A tyrosine, the next-to-last residue of the chain, sits in a strand at the binding site of a DUF5615 domain-containing protein from Planctomycetota. That protein is the target, and the binder is a nanobody, numbered sequentially along its chain. All structures here are computed, as is every verdict on whether a mutation helps or harms binding.

Target: MTQAAIQFHLDECIPERVAHGLRRLDRECTTTHEAELRGATDLDHVEYCRKHAKVLVTRDRDFLRIADQGHEHAGIIFWTEKHPPSQLVRDIDALCFQTTLAELRNAVIYV

Starting binder: EVQLVESGGGLVQAGGSLRLSCVASGIIIRTHQIAWYRQPPGNERDWVATIVKSITLYADSVKGRFTVSRDNAKNTLYLQMNSLEPEDTATYYCWDYKLEIWGQGTLVTVSS

Predicted structure:
Amino acid sequence: MTQAAIQFHLDECIPERVAHGLRRLDRECTTTHEAELRGATDLDHVEYCRKHAKVLVTRDRDFLRIADQGHEHAGIIFWTEKHPPSQLVRDIDALCFQTTLAELRNAVIYV
Amino acid sequence: EVQLVESGGGLVQAGGSLRLSCVASGIIIRTHQIAWYRQPPGNERDWVATIVKSITLYADSVKGRFTVSRDNAKNTLYLQMNSLEPEDTATYYCWDYKLEIWGQGTLVTVSS
């Protein structure tokens, strides 16, 4: 069986250059603007990601709280901002080689 | 008080192996994301490996040579380092992402 490709959704707080960097590496992603989620709640973002099987990329701690409350999700990558956006792109790319969408379900990964 | 205490460092010849330990107290290690970092002399700390849930992640420079694992009964994280190279010389640290705390570090020196 072919393993499904991991797709990403970038929260509005993630710089657009991260989306550009991911796409240069052939990683499929959407931004809040592209998904027409401007003004949407944090839970709306989580539900969008769960419905579309996308891993949410964020630096907003509210998503950590949502996960701690037991809301199901397709995976969250939490950017700690200890490193610049170019490293976030590389970390996400590297993660795709080392895990699966199934393993990421309901996982919160700090980068 | 929460502490992470690294041990197992030392001097080893290139091609050799070492197993590092990181013993946690004050937390249940299974419920945290803990990573190994290393700081080569005169350089910044670099990420090495992470374990969270069933996911293990490795830096490209150590992939295939290092293995991170966890023993929940001993509340301990391990880093098995094989095929060591001089470039692996560094002080190795544990980092807890949730609490944002470091251990004291353990020095690994790899000689040619």
């Amino acid at each position: 069986m072919t393993q499904a490709a991991i797709q990403f959704h970038l929260d509005e707080c993630i710089p657009e250059r991260v989306a550009h960097g991911l796409r240069r590496l052939d990683r499929e992603c959407t931004t809040t603007h592209e998904a027409e989620l401007r003004g949407a709640t944090d839970l709306d973002h989580v539900e969008y990601c769960r419905k579309h099987a996308k891993v949410l990329v964020t630096r907003d701690r509210d998503f950590l709280r949502i996960a701690d409350q037991g809301h199901e999700h397709a995976g969250i990558i939490f950017w700690t901002e200890k490193h610049p956006p170019s490293q976030l792109v590389r970390d996400i790319d590297a993660l795709c080689f080392q895990t699966t969408l199934a393993e990421l379900r309901n996982a919160v990964i700090y980068v | 008080e929460v502490q992470l205490v690294e041990s197992g460092g030392g001097l080893v010849q290139a091609g050799g192996s070492l197993r590092l330990s990181c013993v946690a107290s004050g937390i249940i290690i299974r419920t945290h994301q803990i990573a190994w970092y290393r700081q080569p002399p005169g350089n910044e700390r670099d990420w090495v490996a992470t374990i969270v849930k069933s996911i293990t992640l490795y830096a490209d420079s150590v992939k295939g040579r290092f293995t991170v694992s966890r023993d929940n009964a001993k509340n301990t994280l391990y880093l098995q380092m094989n095929s060591l190279e001089p470039e692996d010389t560094a002080t190795y640290y544990c980092w807890d992402y949730k609490l944002e705390i470091w251990g004291q570090g353990t020095l690994v020196t790899v000689s040619s």

At the outset, the binder's Q33 (CDR1) and Y97 (CDR3) meet that tyrosine, Y110. In CDR2, V52 and K53 lie along the same target strand at I109 and A107, while I55, L57 and Y58 reach helical residues from L95 to L104. The binder's E100 forms a salt bridge with the target's R61.

## Candidate 1: I55T and Y97H

What is modeled here is I55T with Y97H, and it appears to impair binding severely. I55 had rested against the target's E103 and L104, and Y97 against Y110. Both replacements are smaller and more polar, which may cost nonpolar contact, but the binder cannot be placed reliably enough to tell.

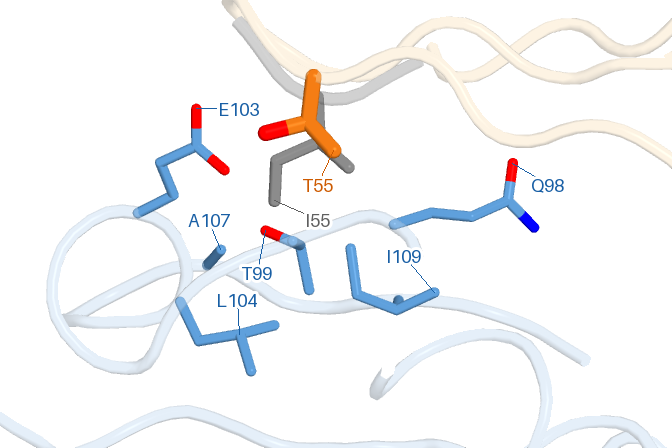
I55T overlaid on the earlier pose near the target's E103 and L104, with the old side chain gray, the new one orange and target residues blue. Dashes in these pictures mark polar contacts in a single prediction; the text follows the consensus of the predictions, so the two can differ.

## Candidate 2: I34L and Y97P

The expectation is that I34L with Y97P strengthens binding. Position 34 in CDR1 makes no lasting target contact with either residue. Proline takes over the contact with the target's Y110, and the binder's K98 now also meets Y110 and forms a salt bridge with the target's D68. Proline restricts the backbone and may orient this lysine, though its contribution is not isolated. Both mutations are kept.

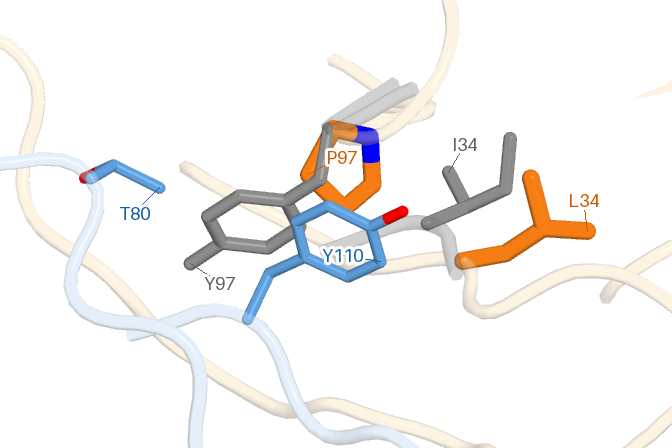
Y97P and I34L, with the target's T80 and Y110.

## Candidate 3: L57P and Y58L

Evaluating L57P with Y58L suggests much poorer binding. Both original residues engaged the target's Q98, L57 by packing and Y58 through a backbone hydrogen bond. No dependable pose emerges. Proline may distort the backbone that presents this bond.

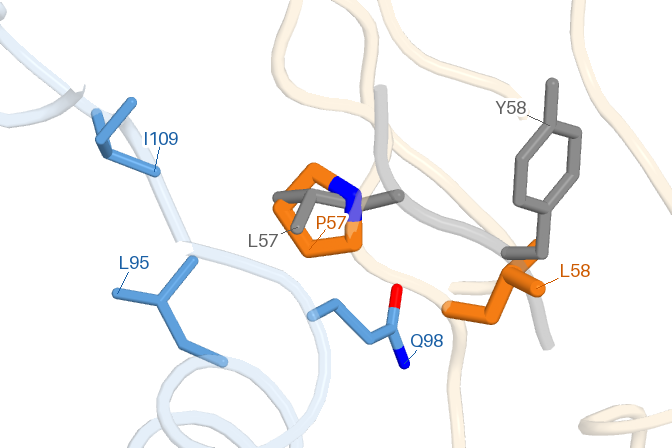
L57P and Y58L, with the target's L95, Q98 and I109.

## Candidate 4: P97K and K98P

Against the best design so far, P97K with K98P is predicted to make a far poorer binder. The exchange disturbs both CDR3 contacts with the target's Y110 and removes the lysine paired with D68. The pose becomes uncertain, suggesting that a charge one position away is no substitute.

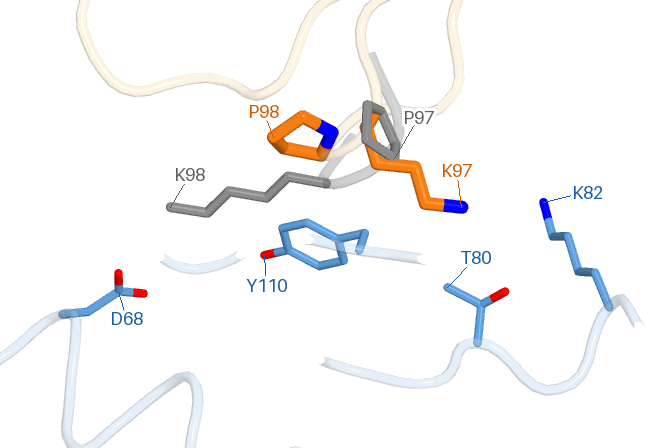
P97K and K98P, with the target's D68, K82 and Y110.

## Candidate 5: K53T and T56N

Swap in K53T and T56N, and the modeled binder ends up much weaker. K53 lay against the target's A107 and hydrogen-bonded to the backbone of R105. Threonine only grazes E103 and A107, probably lacking the reach. Position 56 brushes the target's Q98 before and after.

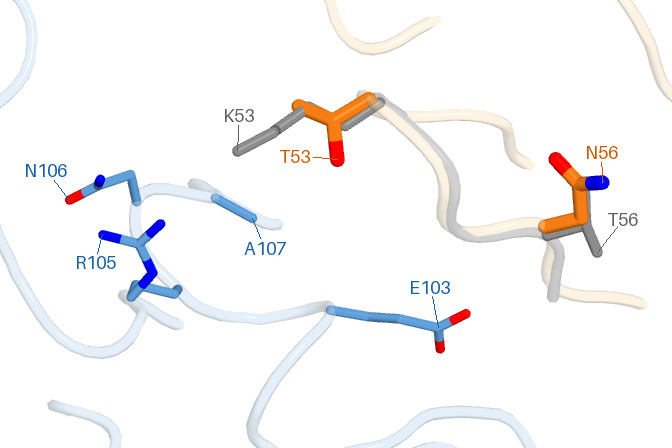
K53T and T56N, with the target's E103, R105 and A107.

## Candidate 6: K53R and L99K

Modeled together, K53R and L99K appear to impair binding greatly. Arginine keeps the contact with the target's A107 but loses the bond to R105, so length and positive charge may not suffice without lysine's geometry. Position 99 in CDR3 has no consistent contact either way, although an indirect effect remains possible.

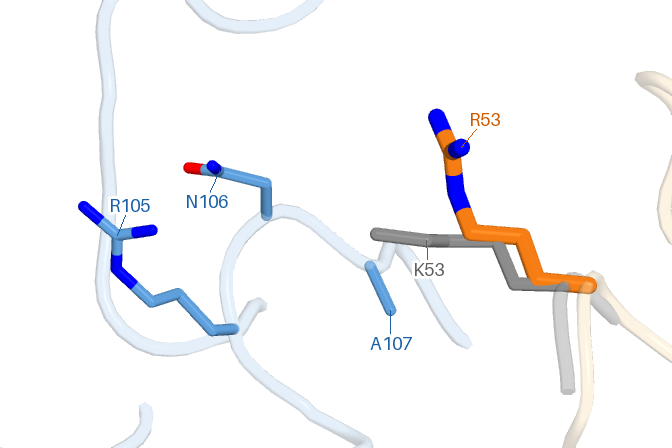
K53R, with the target's R105, N106 and A107.

## Candidate 7: T56L and W95Y

T56L with W95Y is expected to strengthen binding. Both lie at the margin, before and after: position 56 skims the target's Q98, and position 95 in CDR3 skims its K82. The contacts do not explain the gain. Both mutations are carried forward.

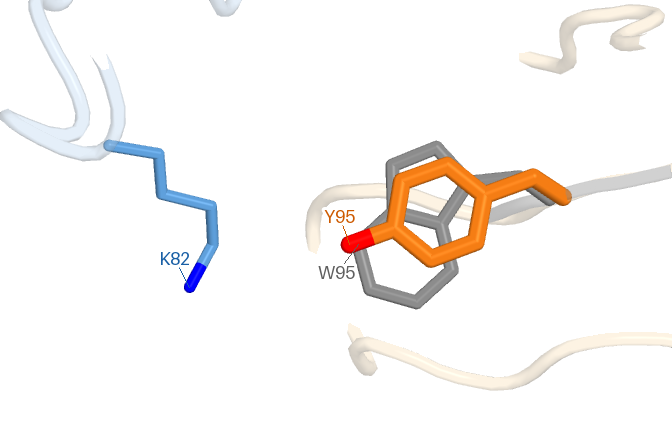
W95Y beside the target's K82.

## Candidate 8: Y95W and K98G

Calculation on Y95W with K98G suggests poorer binding. The restored tryptophan loses the faint touch on the target's K82. Glycine, lacking a side chain, gives up the salt bridge to D68 and scarcely reaches Y110. That is a plausible cause, but the reversal at 95 may contribute too.

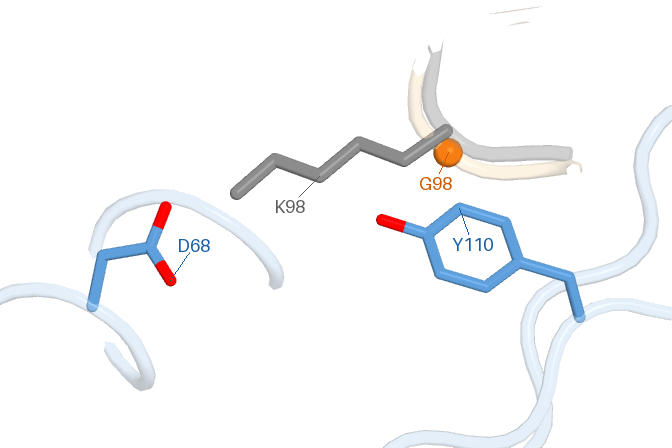
K98G, with the target's D68 and Y110.

## Candidate 9: Q33R and K53F

Relative to the best design so far, Q33R with K53F is predicted to give a much poorer binder. The pose is different. Position 33 abandons its packing and backbone hydrogen bond at the target's Y110, instead bonding to Q98 and pairing with E103. F53 leaves R105 and A107 for D91, L95, I109 and V111. These chemically reasonable contacts apparently fail to replace the original ones.

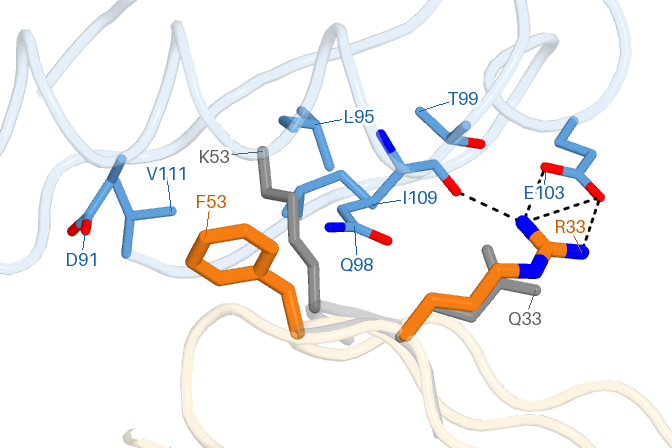
K53F and Q33R, with the old binder overlaid on the new pose near the target's L95, Q98, E103 and I109.

## Candidate 10: R30E and T31E

Introduce R30E and T31E, and the computed binder ends up stronger. Neither CDR1 position holds a target contact before or after, so the contacts offer no explanation. The loop becomes more negative, and long-range electrostatics or loop shape could be involved. Both glutamates stay.

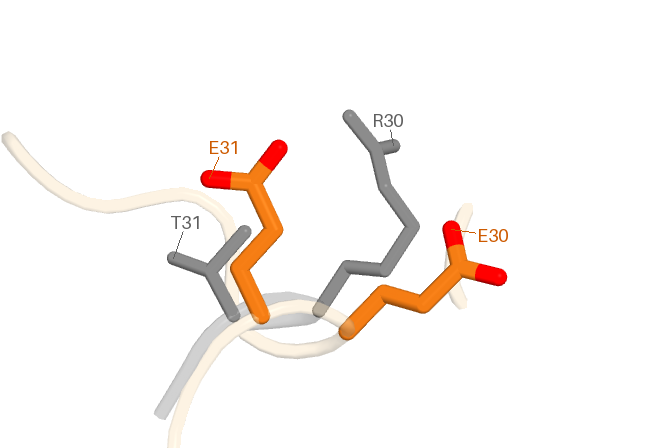
R30E and T31E, with no target residue close enough to draw.

## Candidate 11: I55L and L57Q

The model now carries I55L and L57Q, and binding appears badly impaired. I55 had fitted against the target's E103 and L104, and L57 against Q98. One mutation moves a side-chain branch and the other adds polarity. With no trustworthy pose, either could be responsible.

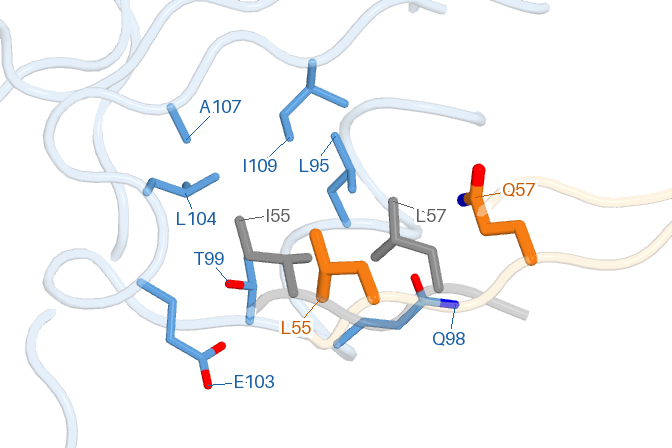
I55L and L57Q, with the target's Q98, E103 and L104.

## Candidate 12: L57F and Y58H

The prediction is that L57F with Y58H weakens binding sharply. The binder shifts: F57 moves from the target's Q98 to D91, L95, I109 and V111, and H58 loses its bond to Q98. The binder's L56 picks up a backbone bond there, and its W47 and Y95 settle against the target's H83 and K82. However, K53 leaves A107 and I55 leaves E103 and L104. The bulkier ring may pull CDR2 out of register.

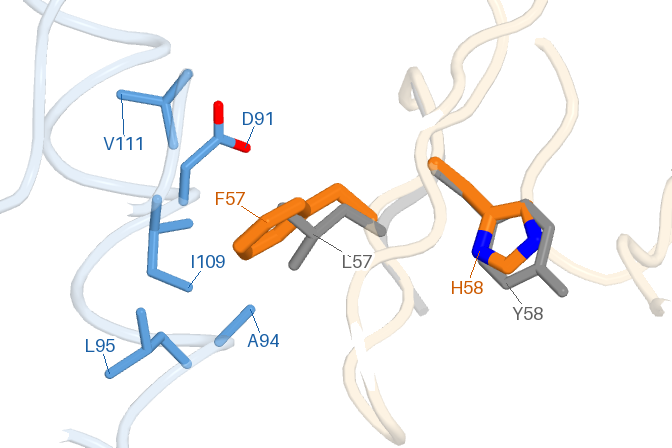
L57F and Y58H, with the old binder overlaid on the new pose near the target's D91, L95, I109 and V111.

## Candidate 13: P97E and E100R

Modeling P97E with E100R suggests far poorer binding. E97 still meets the target's Y110. E100, by now only grazing R61 and K82, becomes an arginine close to R61, where like charges probably repel. The pose slides, gaining contacts with the target's K82, H83 and Q98 backbone while the binder's I55 and L57 lose theirs.

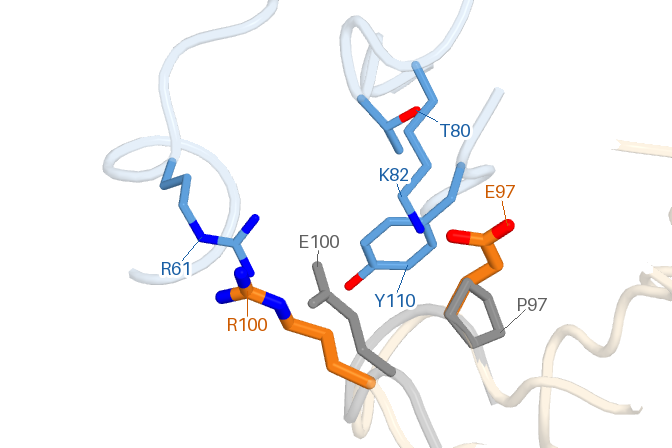
P97E and E100R, with the target's R61, K82 and Y110.

## Candidate 14: Q33L and L57T

Against the best design so far, Q33L with L57T is predicted to leave a far weaker binder. Leucine's side chain cannot replace glutamine's hydrogen bond to the backbone of the target's Y110, and threonine offers Q98 less surface than L57 did. These are inferences, since the pose is unresolved.

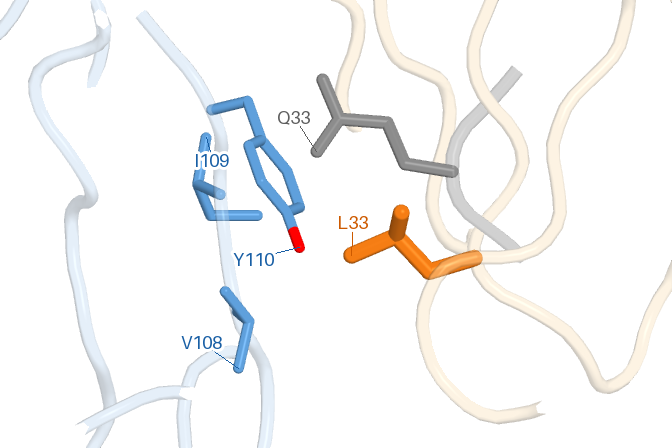
Q33L, with the target's V108, I109 and Y110.

## Candidate 15: L57S and Y58G

Put in L57S and Y58G, and the predicted binder ends up much weaker. No convincing placement is found. Serine removes most of the surface that met the target's Q98, and glycine may loosen the backbone that bonded to it.

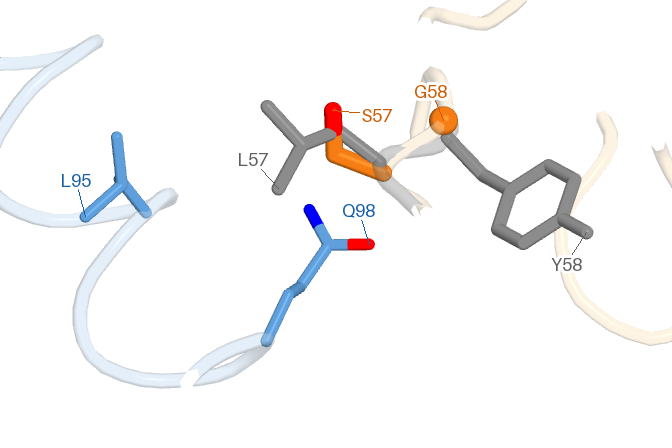
L57S and Y58G overlaid on the earlier pose, with the target's L95 and Q98.

## Candidate 16: Q33L and P97F

Here the model takes Q33L with P97F, which appears to impair binding heavily. Both positions had touched the target's Y110, and the binder now lacks a reliable pose. Tyrosine served at 97 in the starting design, so a ring alone seems an unlikely cause. Losing the glutamine's hydrogen bond or the proline's rigidity may matter more.

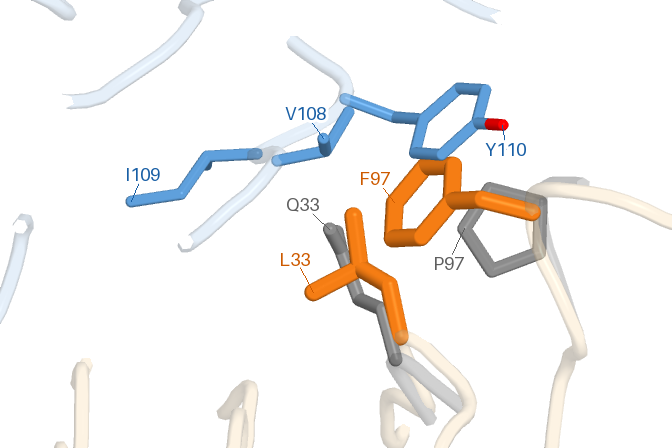
Q33L and P97F overlaid on the earlier pose, with the target's I109 and Y110.

## Candidate 17: Q33E and Y58Q

Q33E with Y58Q is expected to weaken binding greatly. Yet E33 retains the packing and backbone bond at the target's Y110 and adds I109, while Q58 keeps the backbone bond to Q98. The contacts do not account for the loss. Burying a charge at 33 or removing the ring at 58 might.

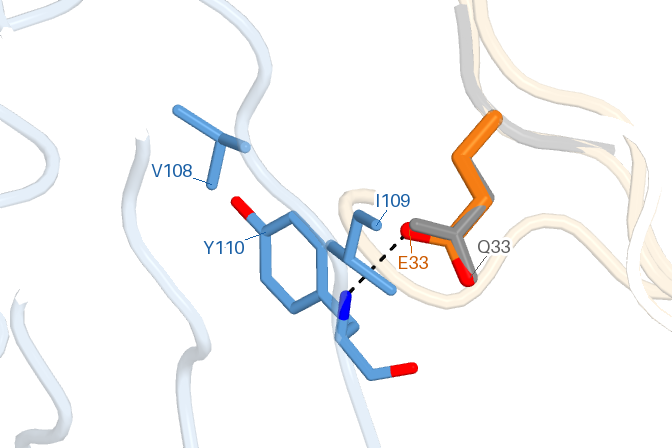
Q33E, with the target's V108, I109 and Y110.

## What the target wants

The best design overall is candidate 10, carrying R30E, T31E, I34L, T56L, W95Y and Y97P. It is predicted to bind far better than the start, with a confidently modeled interface.

Final binder: EVQLVESGGGLVQAGGSLRLSCVASGIIIEEHQLAWYRQPPGNERDWVATIVKSILLYADSVKGRFTVSRDNAKNTLYLQMNSLEPEDTATYYCYDPKLEIWGQGTLVTVSS

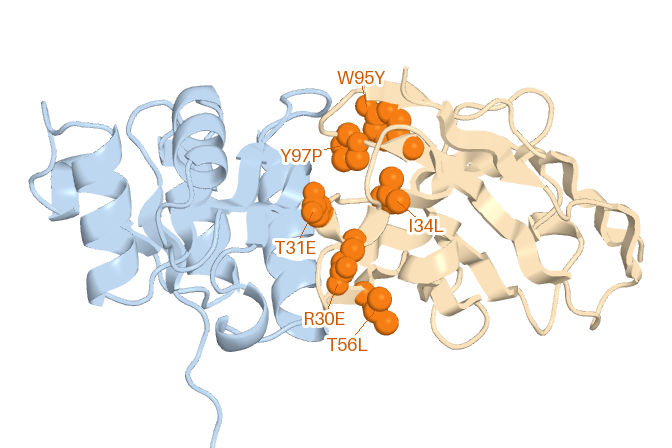
The final complex, with the target pale blue, the binder pale orange and the side chains that differ from the start as orange spheres.

The predictions favor a binder that holds the target's last strand and the neighboring helices together. At the target's Y110, they favor a neutral hydrogen-bonding glutamine at binder position 33, proline at 97, and lysine at 98, which also reaches D68. In CDR2, they favor lysine at 53 for the R105 backbone and A107, with branched nonpolar residues around it: V52 against I109, I55 against E103 and L104, and L57 against Q98. Y58 adds a backbone bond to Q98.

Because mutations came in pairs, these preferences remain inferences. The predictions argue against replacing binder residues 33, 53, 55, 57 or 58, even conservatively, against removing K98, and against placing positive charge near the target's R61. Predicted gains come instead from leaving that core intact while changing its margins and stiffening CDR3.